# Nanobody mutations against a metallo-beta-lactamase domain protein

The starting design is a 119-residue nanobody (VHH) that sits with its CDR3 along a short strand of the target, a metallo-beta-lactamase domain-containing protein from Candidatus Woesearchaeota. All structures and binding effects here come from computation, not experiment.

Target: MKMAAEQISENVWKVNADSNIFIIRLKNLVIIDAGNAAYKDQIIKDINSIIDPSEVEAVIFTHLHYDHIGCFDLFSNARFYASKQEIKNLRDNALGTVLEPALAARISKMKLDDITGLGISEFEVINSPGHTAGSICIRYGNILFTGDTKFQNGYGRTDLPTSVPEKMDETLEMIEGIEYDILCPGHDY

Starting nanobody: QVQLQESGGGLVQSGGSLRLSCAASRNDVNFDTMGWYRQAPGNQRELVASISRDGSTKYVDSVKGRFTISRDIAENTVYLQMNSLNPEDTAVYYCKGEELGPWAVAEYWGKGTQVTVSS

Co-folded model of the target and the binder:
């Protein structure tokens, strides 16, 4: 059964609407991915049931596909983070990085900070090239956020613009060696 | 639900041969890649061989020249011909199928078949 809003742990929540958005309450509020704009009304309702979006201090993008960044503008006071490689890809090929022309134009104008400057010691940032060249996973205690690199019963496509299929086998093997109890993928496939 | 079923395992003496087969329970699922993995006790599961729809193959170095992967696309079946077997080939062998969907690659695994190579 698919739940719109779900508590994953004491301080982690999931909002599902096509893709997954994760809310982590630390000293500050942090969001992992920003969903698909096609579901914005549902996403707004579900997020507001858990937190005030204006209080979010950081939004981390696992990668920059449109269905993971679509509702970025809900988080008016946040800083936005992505890997250096995803930011480079956005500058070199915005349409190929975002896969939606209007959103590509919008995201190209915003400030994206390199994830290495995030400064949250509870998070381990793990490069996971494959689905996109700059895809990342985040490890938080026993929880692994995998974006579209790994799903419960599969993995992300590697035949899209900015994909690096030659890296995906190594990436998936590396993830298999990571110790975690809870998988938090970018989709509930 | 598609299920993968391996067959052809068993006990064989060193230097012998076995042929593994893996068939899907339905023929209307089109796997883009099929492959064989193996796991010996105390070890991680490792790729043995894989084959893409276009016939491209990959092999782990330890089996090159001894094992041959092939598939019958029409029968949705993958085979592993294992020649010149040695005791280090002893493991449970698993079949994997990969189906390319619109958003993701779905992985399907068989339940495994035991191969035991006696000295």

Residues are numbered sequentially along each chain, not by an antibody scheme. The nanobody's Val105 and Glu107 pair backbone to backbone with the target's Tyr155 and Asn153, and Glu98 hydrogen-bonds to Tyr155. Leu100 and Pro102 meet the target's Arg157, while Trp103 and Ala104 rest on its Tyr189. From CDR2, Lys58 forms a salt bridge with the target's Asp169.

## E98I/V105I

With E98I/V105I, computed binding falls far below the starting design. Both original residues pack on the target's Tyr155, and isoleucine cannot make the side-chain hydrogen bond of Glu98. The mutant has no reliable pose, so new contacts cannot be assigned.

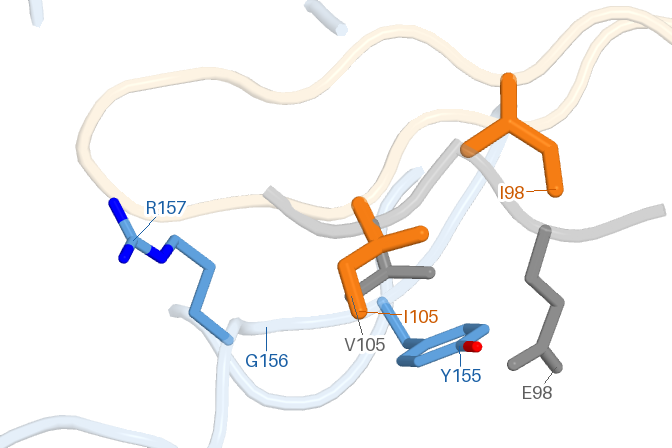
E98I/V105I near the target's Tyr155 and Arg157, with old side chains gray, new ones orange and target residues blue. Each close-up shows one of several predicted models, with close polar atoms joined by dashes; the text goes by what most predictions agree on, which may be fewer bonds.

## V105I/A106P

V105I/A106P ranks far lower than the start. Ala106 only grazes the target's Asn153 and Gly154, but lies between two residues that pair with the target's backbone. Proline may distort that stretch, and no dependable pose emerges.

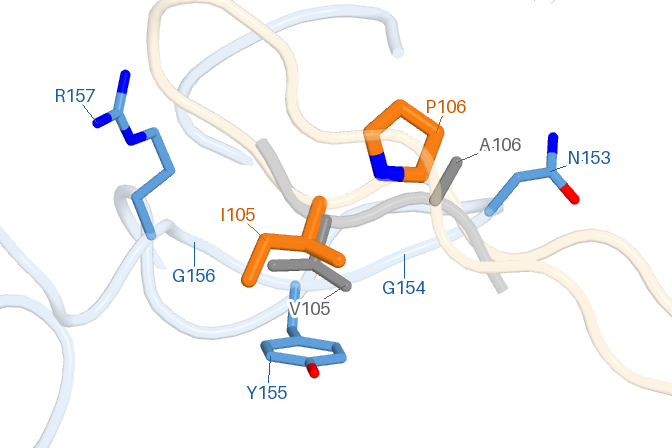
V105I/A106P beside target residues Asn153 to Arg157.

## K58Q/V105Y

K58Q/V105Y is predicted to bind much more weakly than the start. Glutamine lacks the charge that paired Lys58 with the target's Asp169, and tyrosine may be too bulky where Val105 meets Tyr155. The nanobody's placement becomes uncertain.

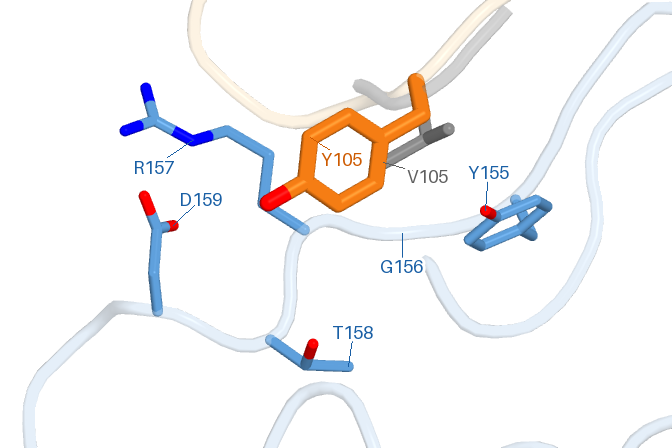
V105Y with target residues Tyr155 to Asp159.

## E98V/A106Y

Computed binding drops sharply with E98V/A106Y. Valine cannot reproduce the hydrogen bond from Glu98 to the target's Tyr155, and a large ring replaces the methyl of Ala106. Without a trustworthy pose, either could be responsible.

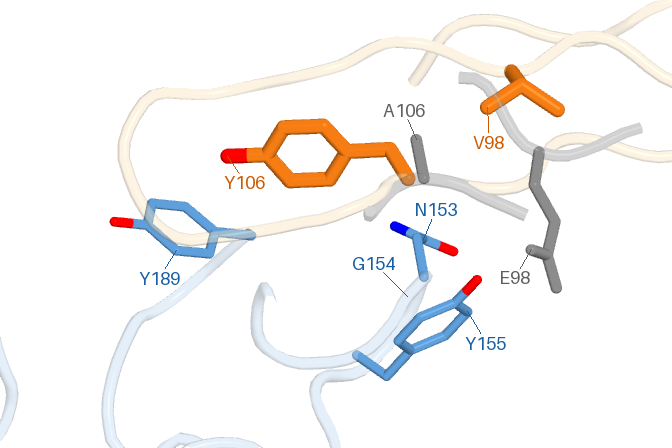
E98V/A106Y near the target's Asn153, Tyr155 and Tyr189.

## A104T/E107W

A104T/E107W scores far below the start. Ala104 fits against the target's Phe151 and Tyr189, where a branched threonine may be crowded. Tryptophan adds bulk where Glu107 lay over Gly154 and Tyr155. No clear binding mode remains.

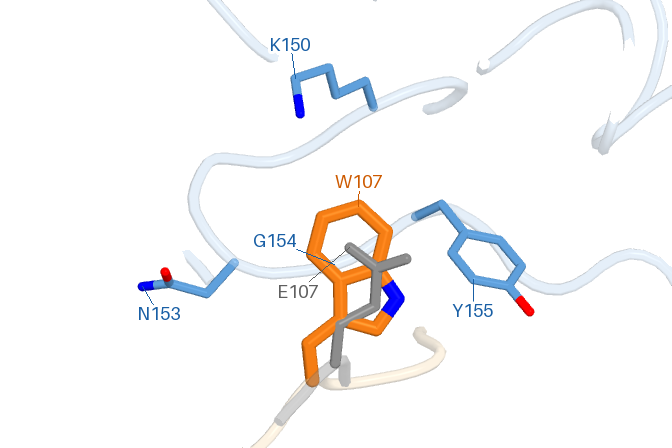
E107W beside the target's Asn153, Gly154 and Tyr155.

## L100Y/V105M

L100Y/V105M also ranks far lower than the start, with no settled pose. Leu100 packed on the target's Arg157 and Val105 on its Tyr155. Methionine lacks the beta branching that suits valine to strand pairing, though the larger residue at 100 could matter too.

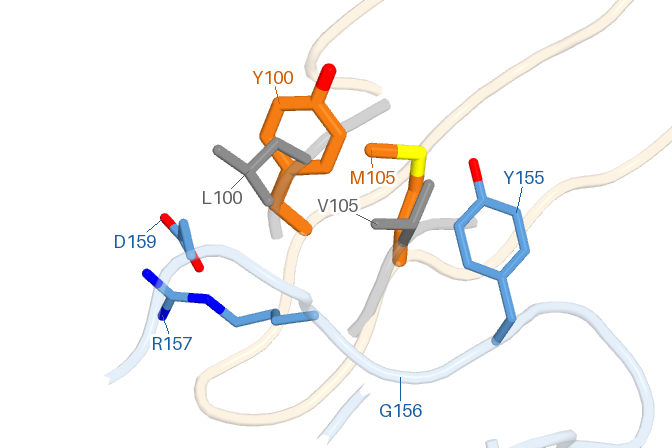
L100Y/V105M near the target's Tyr155, Arg157 and Asp159.

## A104T/E107D

With A104T/E107D, computed binding goes down steeply, and the pose is unresolved. Aspartate keeps the charge of Glu107 but has less length to lay over the target's Tyr155. The recurrence of Thr104 suggests crowding beside Phe151 and Tyr189.

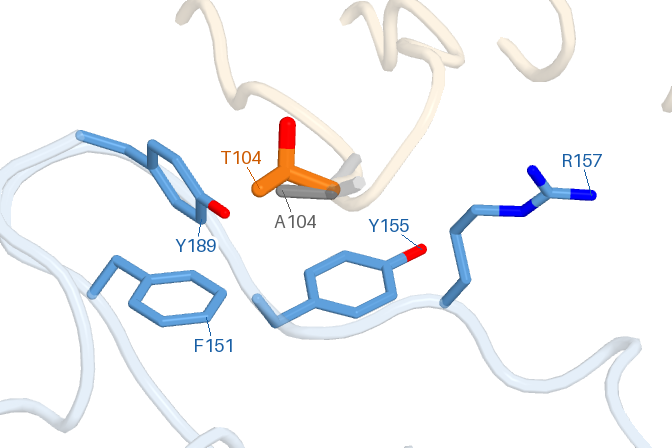
A104T beside the target's Phe151 and Tyr189.

## W103I/E107T

W103I/E107T scores below the start. Ile103 keeps the contact with the target's Tyr189 and adds His187. Thr107 preserves the pairing with Asn153 and adds a hydrogen bond to its backbone. Those gains may be outweighed by losing the broad indole ring or the Lys58 salt bridge, which also disappears.

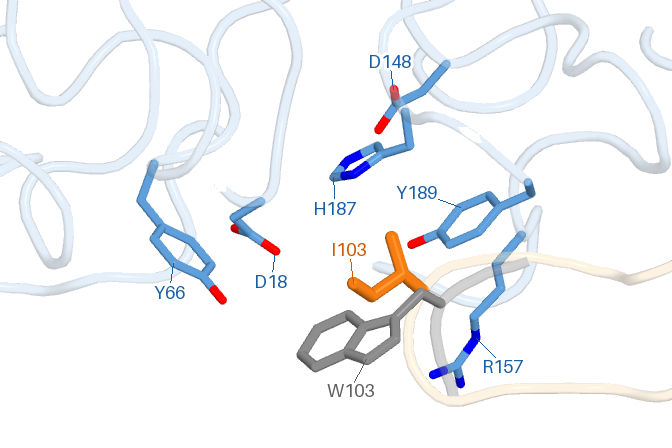
W103I among the target's Tyr66, His187 and Tyr189.

## G101D/A104T

G101D/A104T is predicted to bind more weakly than the start. Gly101 only brushes the target's Arg157, and although aspartate could complement that charge, no reliable pose shows it doing so. Thr104 may again fit poorly against Phe151 and Tyr189.

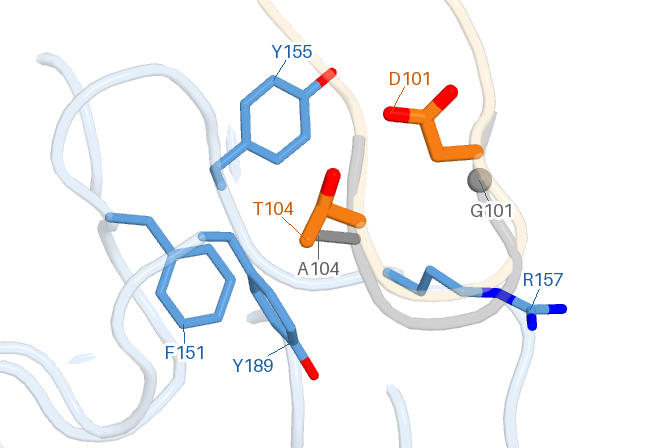
G101D/A104T near the target's Phe151, Arg157 and Tyr189.

## K58W/E107Q

K58W/E107Q ranks lower than the start. Trp58 gives up the salt bridge and finds no lasting contact, while Gln107 keeps the contacts of Glu107. Gly101 gains a backbone hydrogen bond to the target's Arg157, but Glu98 leaves Tyr155, so the losses plausibly dominate.

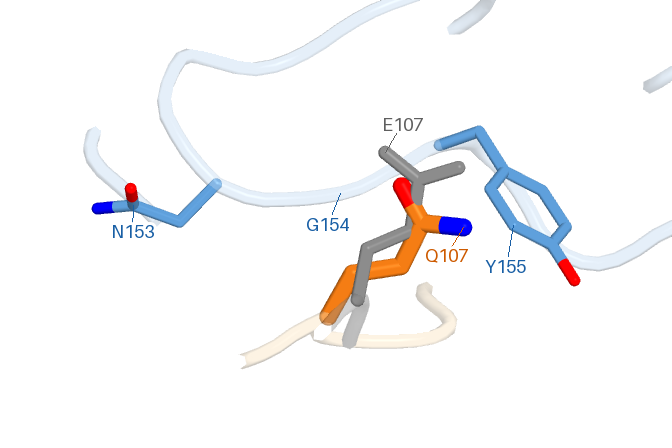
E107Q beside the target's Asn153, Gly154 and Tyr155.

## R53Y/E107I

Computed binding goes down with R53Y/E107I. Neither arginine nor tyrosine at CDR2 position 53 holds a contact with the target, and Ile107 keeps the backbone pairing and packing of Glu107. The contacts do not explain the decline.

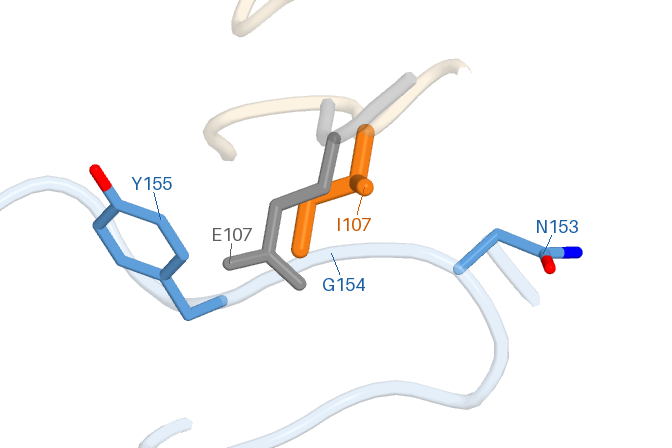
E107I with the target's Asn153, Gly154 and Tyr155.

## A104S/A106L

A104S/A106L scores above the start and becomes the best design so far. Ser104 still fits against the target's Phe151 and Tyr189. Leu106 reaches Tyr189, which alanine did not, and this hydrophobic contact is a likely source of the gain.

The backbone hydrogen bond to the target's Arg157 shifts from Pro102 to Gly101. The Lys58 salt bridge and the packing of Glu98 on Tyr155 are lost, so neither seems essential.

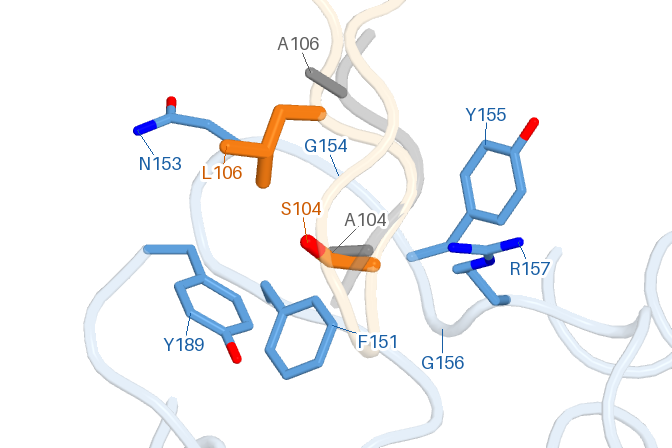
A104S/A106L near the target's Phe151, Tyr155 and Tyr189.

## P102V/S104A

P102V/S104A is predicted to bind more tightly than the best design so far and is carried forward, along with Leu106. Val102 makes a backbone hydrogen bond to the target's Arg157, which proline had only been skimming. The restored Ala104 keeps the contacts of serine, Trp103 gains the target's His187, and Glu107 packs on Gly154. Removing proline may let the loop settle, though the two mutations cannot be separated.

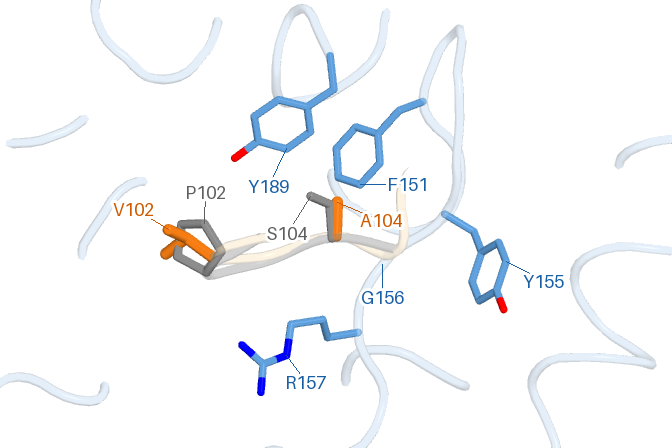
P102V/S104A beside the target's Phe151, Arg157 and Tyr189.

## G101I/V102I

Computed binding goes up again with G101I/V102I, now the best design so far. Both positions keep their backbone hydrogen bonds to the target's Arg157, and Ile101 adds packing on Tyr189 that glycine could not supply. Trp103 also reaches the target's His131, and Val105 its Arg157. Extra nonpolar contact and a less flexible loop may both help.

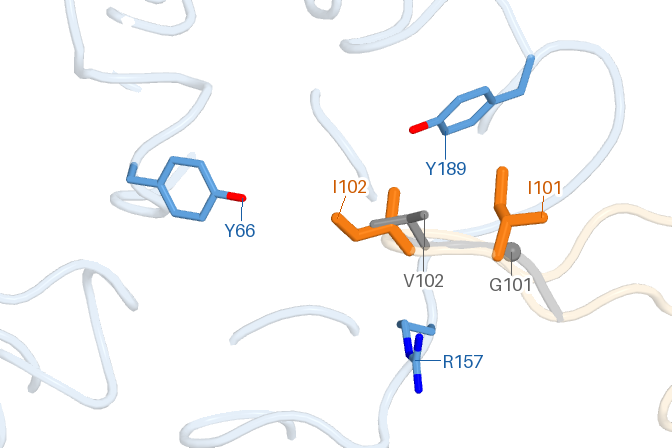
G101I/V102I near the target's Tyr66, Arg157 and Tyr189.

## W103F/L106I

W103F/L106I ranks lower than the best design so far. In that design, Trp103 nestles among the target's His65, Tyr66, Asp67, Leu99, His131, Leu160 and His187, hydrogen-bonds to Asp67 and pairs with the backbone of Arg157. Phenylalanine, smaller and lacking a ring NH, loses His65, His187 and the Asp67 hydrogen bond, which probably explains the drop. Ile106 still touches Tyr189, but Val105 loses Arg157.

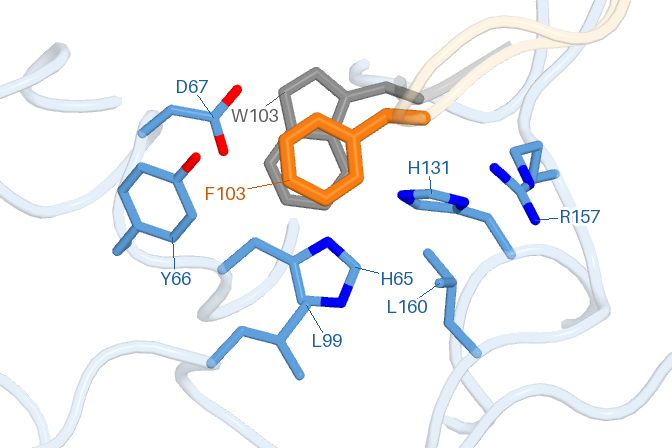
W103F among the target's His65, Tyr66, Asp67, Leu99, His131 and Leu160.

## I102F/W103R

I102F/W103R scores below the best design so far. Phe102 retains the backbone bond to the target's Arg157. Arg103 forms salt bridges with the target's Asp18 and Asp67, hydrogen-bonds to Tyr66 and touches Tyr189, but leaves His65, Leu99, His131 and Leu160. Charge pairing seems a poor substitute for filling this pocket with an aromatic ring.

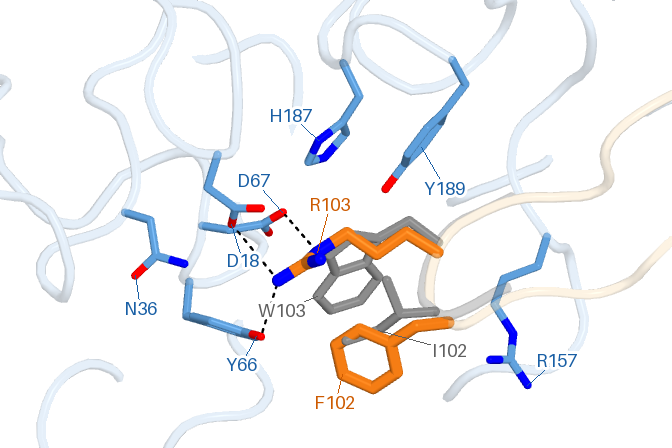
I102F/W103R near the target's Asp18, Tyr66, Asp67 and Arg157.

## I102L/A104V

I102L/A104V is predicted to bind far more weakly than the best design so far. Leu102 keeps its backbone bond, and Val104 still touches the target's Phe151 and Tyr189. However, Ile101 loses both Arg157 and Tyr189, and Trp103 loses His65. A branched residue at 104 may push the loop out of place, consistent with the threonine mutants.

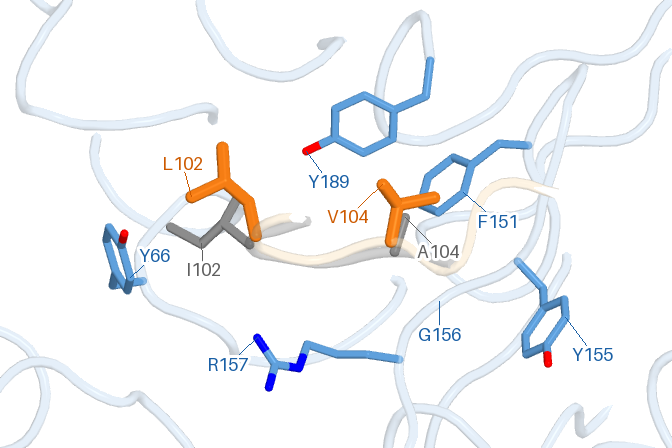
I102L/A104V beside the target's Phe151, Arg157 and Tyr189.

## The resulting design

The best design overall carries G101I/P102I/A106L. It ranks far higher than the start, and its modelled interface is moderately confident.

Final nanobody: QVQLQESGGGLVQSGGSLRLSCAASRNDVNFDTMGWYRQAPGNQRELVASISRDGSTKYVDSVKGRFTISRDIAENTVYLQMNSLNPEDTAVYYCKGEELIIWAVLEYWGKGTQVTVSS

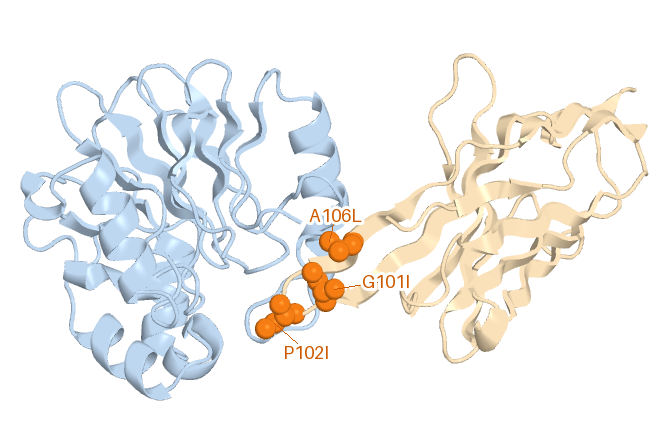
The whole final complex, with the target pale blue, the nanobody pale orange and the side chains that differ from the start as orange spheres.

## What the target wants from a binder

The predictions favor an interface carried by CDR3 residues 100 to 107. Positions 105 and 107 pair with the backbone of the target's Tyr155 and Asn153, while 101 to 103 hydrogen-bond to Arg157, on which Leu100 packs. Tryptophan at 103 is preferred for filling the histidine-lined pocket and bonding to Asp67. Aliphatic residues suit 101, 102 and 106, with Ile101 and Leu106 covering the target's Tyr189.

Position 104 appears to need a small side chain, alanine or serine, and the predictions favor keeping Glu98, Val105 and Glu107. They argue against beta branching at 104, larger residues at 105, proline at 106 and replacing Trp103. Because every mutant changes two residues, these single-position preferences remain inferences.